# Substitutions in a minibinder against a bacterial oxidized purine nucleoside triphosphate hydrolase

The starting design is a 76-residue minibinder whose three helices lie against strands of the hydrolase, while its long N-terminal loop reaches across the neighbouring surface.

Target sequence: MFILDEVKREVLLIRKKRGLGAGKINGPGGKIDPGETSLQCAIRETQEELGVTALDPVHHGELWFQFVDGLRMHVDVYVATAHEGEPVETDEAVPLWTPLHALPFDEMWADDIHWLERMLVEREKFLGRFVFDDDKMLTHEVKWG

Starting binder: RRYAADSVSFKPSSPKRKRSGGGNVRFSFSAEDLEWFREAGWTEEIVERQLREQAKDDPVARAFFQGLIDAYRAAQ

Co-folded model of the target and the binder:
Amino acid sequence: MFILDEVKREVLLIRKKRGLGAGKINGPGGKIDPGETSLQCAIRETQEELGVTALDPVHHGELWFQFVDGLRMHVDVYVATAHEGEPVETDEAVPLWTPLHALPFDEMWADDIHWLERMLVEREKFLGRFVFDDDKMLTHEVKWG
Amino acid sequence: RRYAADSVSFKPSSPKRKRSGGGNVRFSFSAEDLEWFREAGWTEEIVERQLREQAKDDPVARAFFQGLIDAYRAAQ
Repeated sequence: MFILDEVKREVLLIRKKRGLGAGKINGPGGKIDPGETSLQCAIRETQEELGVTALDPVHHGELWFQFVDGLRMHVDVYVATAHEGEPVETDEAVPLWTPLHALPFDEMWADDIHWLERMLVEREKFLGRFVFDDDKMLTHEVKWG
Repeated sequence: RRYAADSVSFKPSSPKRKRSGGGNVRFSFSAEDLEWFREAGWTEEIVERQLREQAKDDPVARAFFQGLIDAYRAAQ
């Protein structure tokens, strides 16, 4: 879930405290619970990690991750331009309002530079495919539209 | 597992990494693995392009995609 402040031209990111990618900067998100849609999951995870409720989020793309150790993730990407509540630090995440022109790619997963800024600025739909060896991106493929 | 921007659809799988005595890495792919790659849009054409372009200078990447293309061809 990416929450935008369109007036300030910022996106709400997290510094992840625990789990896969701990110490990296990401958007809020997590595993889909049984019986949950990806949209419901995105809203719930944003509430749990930041204490914020995204309003009317829009699906903007998909990420397909393969790790050489066998881990696979299929991620649905949502954007919201409105929210309720003030972001708070939780046990899982530190909130970071981040300027769209200064995204901290050196502290993010290596794929994000290939899709995040264009998706947020142009609001363009995408499909991303990536193969990783641990933190090292081996290949990337992004289809727009 | 990776938690990108929103929700994550988790599907556990464990491709068997095989190591030769020379330290080279090889990958084997099950039918379930091939179904996932096709669903993700890794067509044979795209895999061949990645081998030529992004993966050619990285031995692990080259082994991974060479194993994938070999598995695709064997399944025909």

Binder helix 1 covers target W64, Q66 and R72, helix 2 meets target T139 to E141, and helix 3 rests on target V131 and L138. All structures and binding outcomes here are computed, not measured. Each step is compared with the baseline, the best design up to that point.

## Step 1: D to V at position 6, S to G at position 13, I to S at position 46

Binder D6 has no stable contact, S13 grazes target G70 and R72, and I46 lies against target E141. The variant is predicted to bind much more tightly and becomes the baseline. V6 meets target G30, M73 and V75, and binder residues 4 to 7 gain backbone hydrogen bonds. Better seating of this loop may explain the gain, though no substitution is isolated.

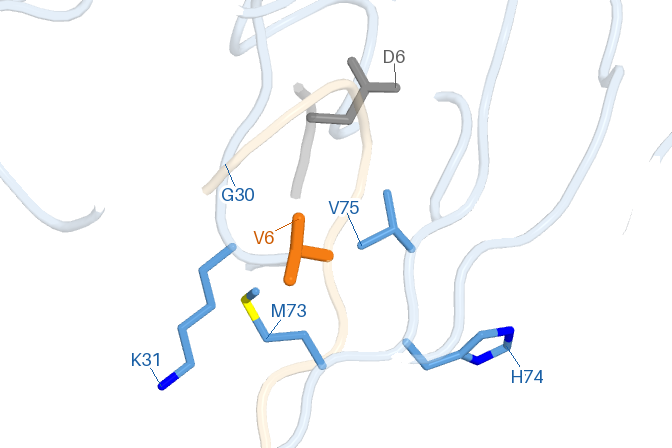
D to V at position 6, with the old side chain gray, the new one orange, and target G30, M73 and V75 blue. In every panel, a dashed line is a polar contact in that particular model; the description keeps to bonds found in a majority of the models.

## Step 2: R to Q at position 1, W to S at position 36, F to L at position 64

Binder R1 makes only glancing contacts, W36 covers target W64, Q66 and R72, and F64 meets target Q66, V68 and V131. The variant scores below the baseline. S36 retains only target R72, and L64 only target V131, suggesting a cost from lost aromatic packing.

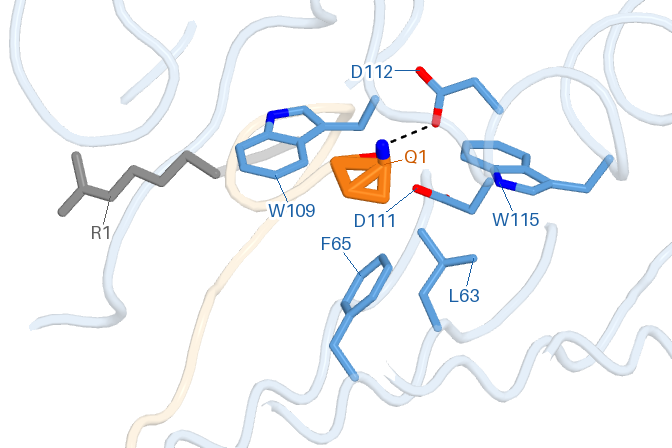
R to Q at position 1, with target F65, W109 and D111.

## Step 3: V to S at position 6, W to Y at position 36, Q to S at position 54

Binder V6 contacts target G30, M73 and V75, W36 covers the patch around target W64, and Q54 hydrogen-bonds to target H140. This combination is predicted to bind far worse. It cannot be placed reliably on the target, so contacts offer no explanation.

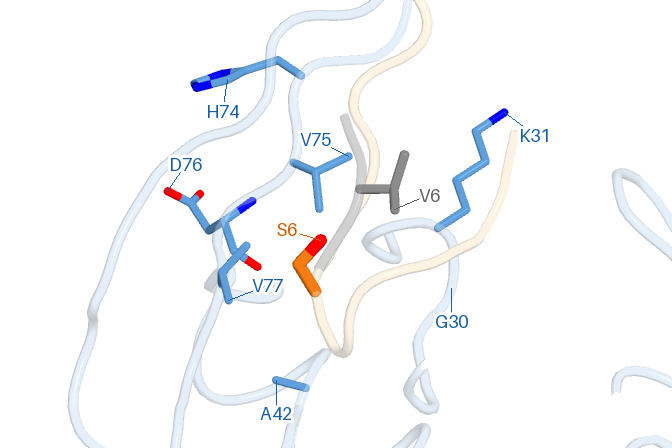
V to S at position 6, overlaid on the earlier pose with target G30, H74 and V75.

## Step 4: F to T at position 65

Binder F65 rests on target V131 and T139. The substitution is expected to enhance affinity and joins the baseline. T65 only brushes target T139, and no gained contact accounts for the improvement.

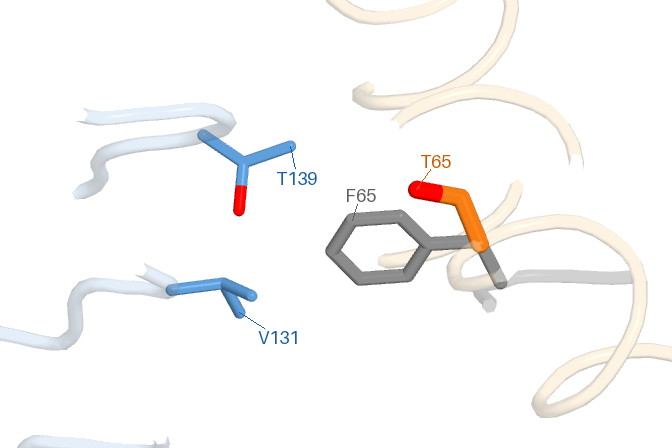
F to T at position 65, with target V131 and T139.

## Step 5: R to K at position 2, Y to I at position 3, E to A at position 39

Binder R2 forms a salt bridge with target D76, Y3 lies on target K31 and M73 to V75, and E39 touches target W64. The variant scores level with the baseline and is not kept. K2 moves to target G29 and G30, I3 reaches target F2 and W115, and A39 retains target W64. The loop seems to have comparable alternative placements.

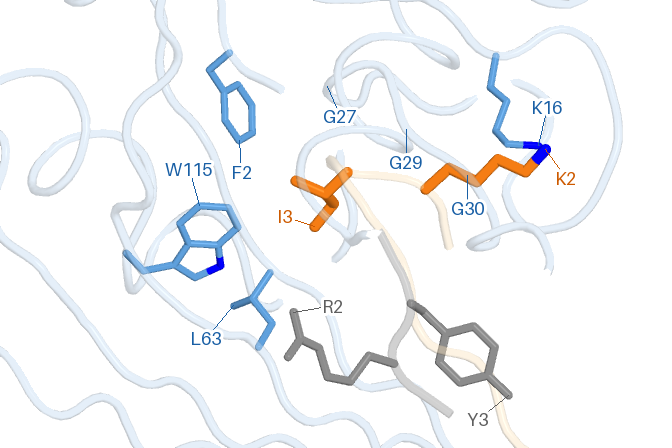
Y to I at position 3 and R to K at position 2, with target F2, G29 and W115.

## Step 6: Y to A at position 3

Besides packing, binder Y3 makes backbone hydrogen bonds with target H74 and D76. Removing its ring is predicted to be harmless, and the baseline stands. A3 instead bonds to the backbone of target M1 and touches target F2, so the ring appears dispensable.

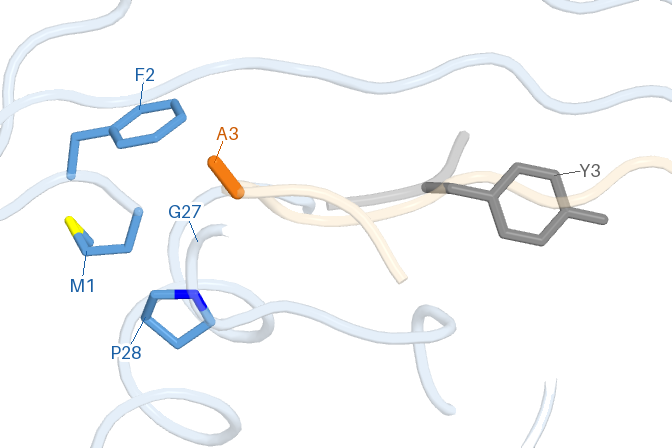
Y to A at position 3, with target M1 and F2.

## Step 7: Y to E at position 3, F to L at position 10, D to S at position 58

Binder Y3 runs along target M73 to V75, F10 contacts target L71, and D58 pairs with target K136. The variant is predicted to bind more weakly. The binder shifts, E3 grazes target M73, L10 settles against that same residue, and S58 loses the salt bridge. Lost packing or charge pairing could be responsible.

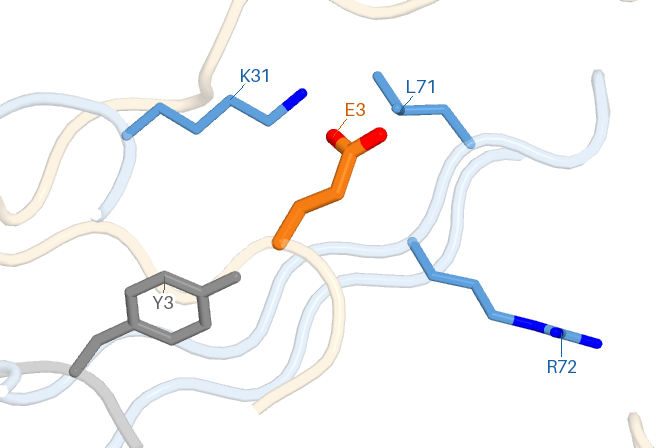
Y to E at position 3, with target K31, L71 and R72.

## Step 8: Y to H at position 3, A to S at position 4, S to T at position 7

Binder Y3 follows the target strand around H74, A4 sits against target S38, C41 and A42, and S7 skims target G30 and M73. Predicted binding is essentially unchanged, and the baseline stays. H3 hydrogen-bonds to target D112, S4 to target M1 and Y78, and T7 to target H74, perhaps offsetting the contacts given up.

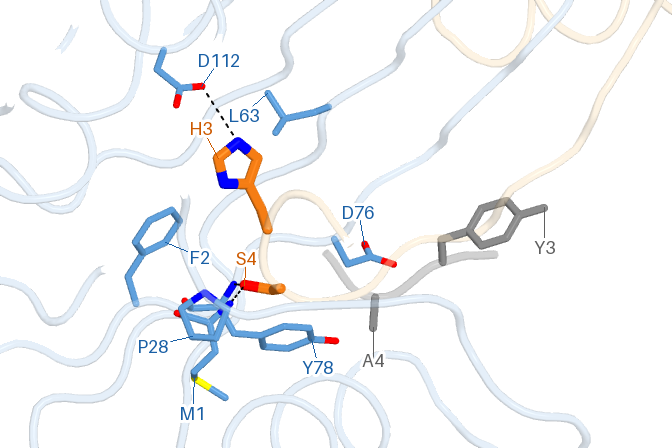
Y to H at position 3 and A to S at position 4, with target M1, Y78 and D112.

## Step 9: A to Q at position 4, A to Q at position 5, A to W at position 61

Binder A4 abuts the target helix at C41, A5 bonds to the backbone of target D76, and A61 touches target L138. The set is expected to reduce affinity sharply. W61 reaches target V131 and T139 too, but the binder shifts and helix 2 loses hydrogen bonds to target H140 and E141. The added bulk may not fit the original pose.

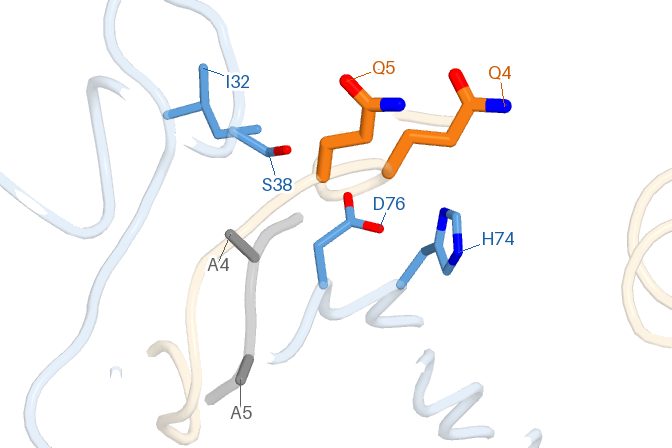
A to Q at positions 4 and 5, with target S38, H74 and D76.

## Step 10: Y to I at position 3, V to D at position 6, W to F at position 42

Binder Y3 lies along target M73 to V75, V6 bonds to the backbone of target G30, and W42 spans target W64, R129 and F130. The variant is predicted to bind worse. I3 moves toward target C41, D6 loses the backbone bond, and F42 contacts only target R129 and V131. Both the displaced loop and the smaller ring are plausible causes.

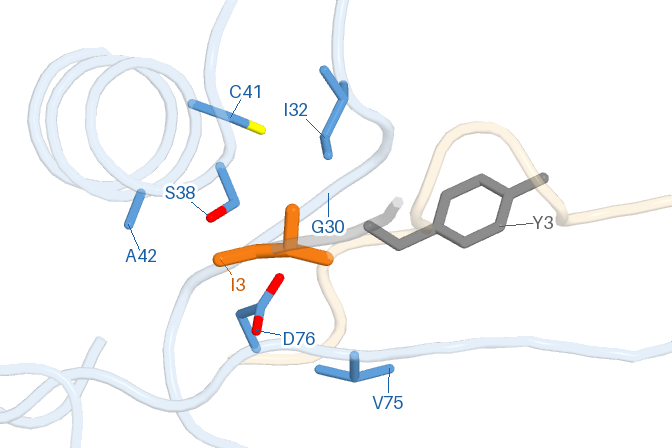
Y to I at position 3, with target I32, C41 and A42.

## Step 11: E to L at position 39

Binder E39 leans on target W64. The substitution is predicted to be harmless but is not adopted. L39 keeps that contact, as alanine did, so it probably needs no charge.

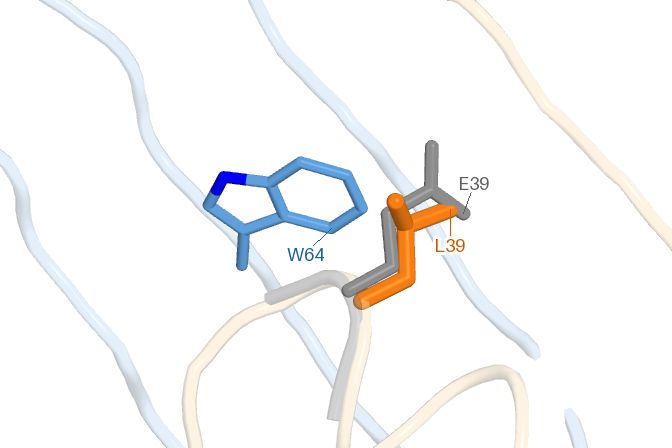
E to L at position 39, with target W64.

## Step 12: S to F at position 9

Binder S9 lightly touches target L71. The variant scores about the same as the baseline, which stays. F9 gains packing against target M73, evidently with little net benefit.

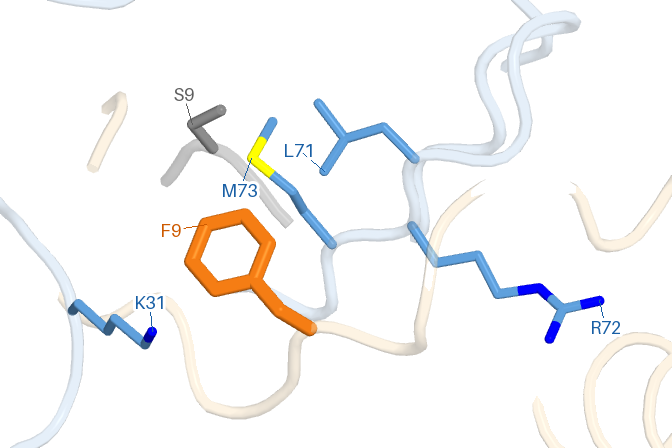
S to F at position 9, with target L71 and M73.

## Step 13: R to N at position 2, F to W at position 10, D to P at position 33

Binder R2 and D33 form salt bridges with target D76 and R72, respectively, and F10 meets target L71. Together the substitutions are predicted to be harmful. W10 adds contact with target G70, but both salt bridges disappear. Their loss may matter, and proline could also disturb helix 1.

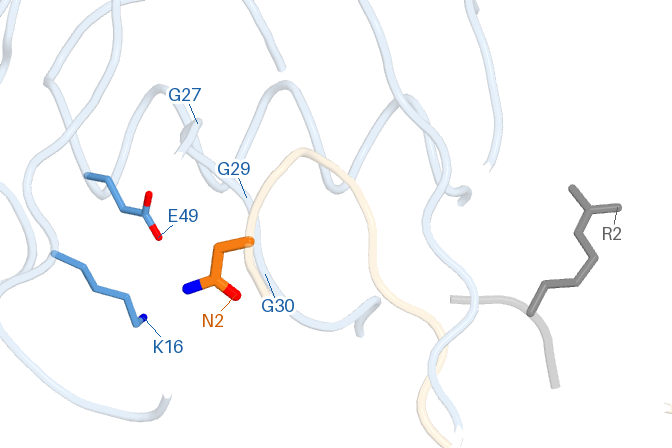
R to N at position 2, with target G27, G29 and G30.

## Step 14: A to Q at position 4, W to F at position 42, S to H at position 46

Binder A4 nestles by target C41, W42 spans target W64, R129 and F130, and S46 grazes target E141. The variant is predicted to bind much more weakly. Q4 moves toward target M1 and Y78, and F42 loses target W64 and F130. H46 hydrogen-bonds to target E141 while binder Q50 stops doing so, possibly through competition. Any of these changes may contribute.

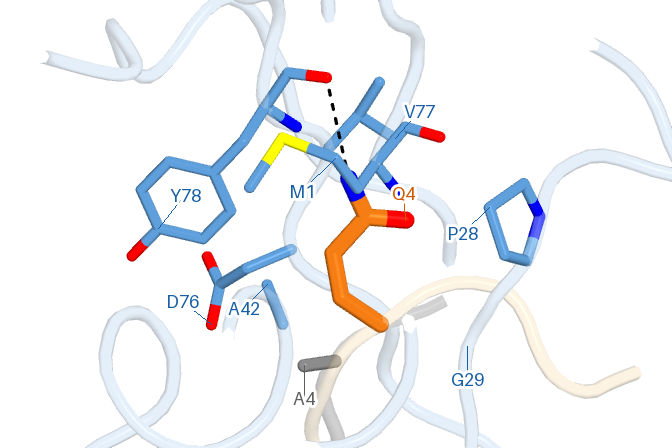
A to Q at position 4, with target M1, D76 and Y78.

## Step 15: F to A at position 27, A to M at position 40, W to Y at position 42

Binder F27 covers target V68, while A40 and W42 both contact target W64 and R129. The variant scores below the baseline. M40 adds target Q66, but A27 loses contact and Y42 retains only target R129. The lost aromatic packing probably outweighs the addition.

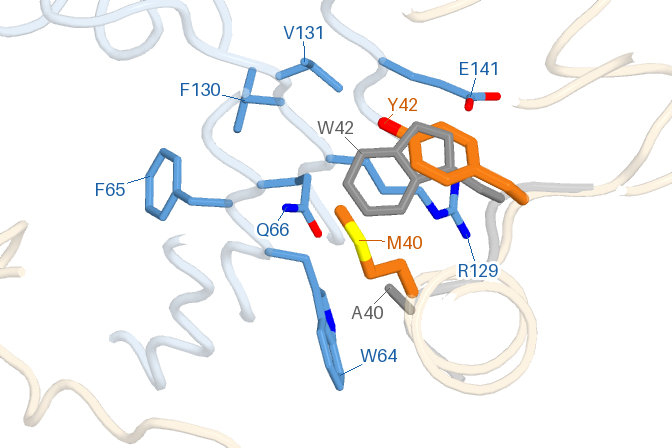
W to Y at position 42 and A to M at position 40, with target W64, Q66 and R129.

## Step 16: S to L at position 14, R to Y at position 17, V to K at position 60

Binder S14 hydrogen-bonds to target G70, and R17 pairs with target D133, which V60 only brushes. No real change in affinity is expected, and the baseline is retained. L14 still touches target G70, Y17 loses contact, and K60 takes over the salt bridge, which may compensate.

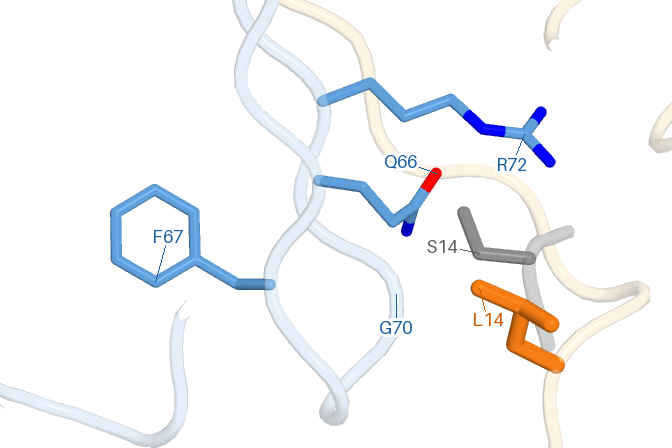
S to L at position 14, with target Q66, G70 and R72.

## Step 17: A to S at position 4, V to S at position 6, G to L at position 13

Binder A4 and V6 bond to the backbone of target G30, and G13 skims target R72. The set is predicted to be harmless but is not carried forward. All three new residues make only light contacts, suggesting that neither those bonds nor valine itself is essential.

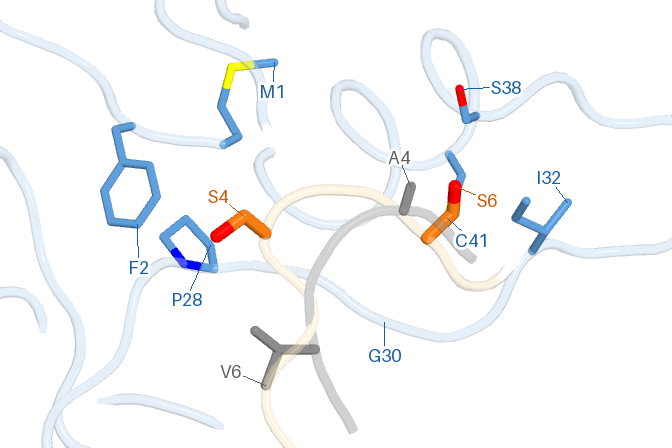
A to S at position 4 and V to S at position 6, with target P28, G30 and I32.

## Step 18: Q to T at position 54

Binder Q54 lies against target T139 and H140, hydrogen-bonding to the latter's backbone and side chain. This single substitution is predicted to bind far worse. T54 still touches target H140 but makes neither bond, probably because threonine is too short. Serine at this position may have cost step 3 similarly.

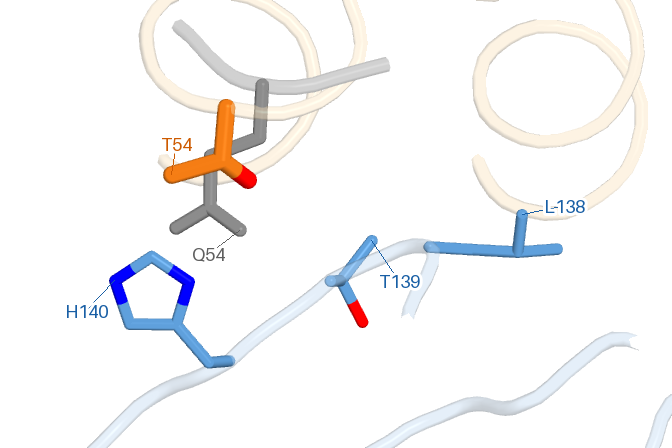
Q to T at position 54, with target L138, T139 and H140.

## The best design and what the target wants

The best design combines steps 1 and 4, carrying V6, G13, S46 and T65, and is predicted to bind far more tightly than the start.

Final binder: RRYAAVSVSFKPGSPKRKRSGGGNVRFSFSAEDLEWFREAGWTEESVERQLREQAKDDPVARAFTQGLIDAYRAAQ

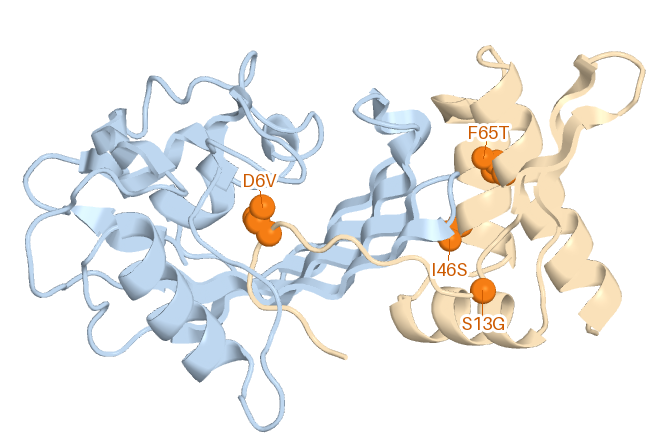
The final complex, with the target pale blue, the binder pale orange and side chains differing from the start as orange spheres.

The predictions most clearly favor glutamine at binder position 54, where its long polar side chain reaches target H140. Combined substitutions suggest, less directly, a preference for large aromatics: binder W36 and W42 around target W64, and binder F27 and F64 near target V68. They likewise support acidic residues at binder positions 33 and 58, opposite target R72 and K136.

The binder's N-terminal loop tolerates more variation in the models, although alanine or serine appears safest at position 4, and valine or serine preferable to aspartate at position 6. Positions 3, 9 and 39 accept quite different side chains, and position 65 favors threonine over phenylalanine. The predictions argue against shortening binder Q54 and, more tentatively, against shrinking the aromatics at positions 27, 36, 42 and 64 or enlarging positions 4, 5 and 61 together.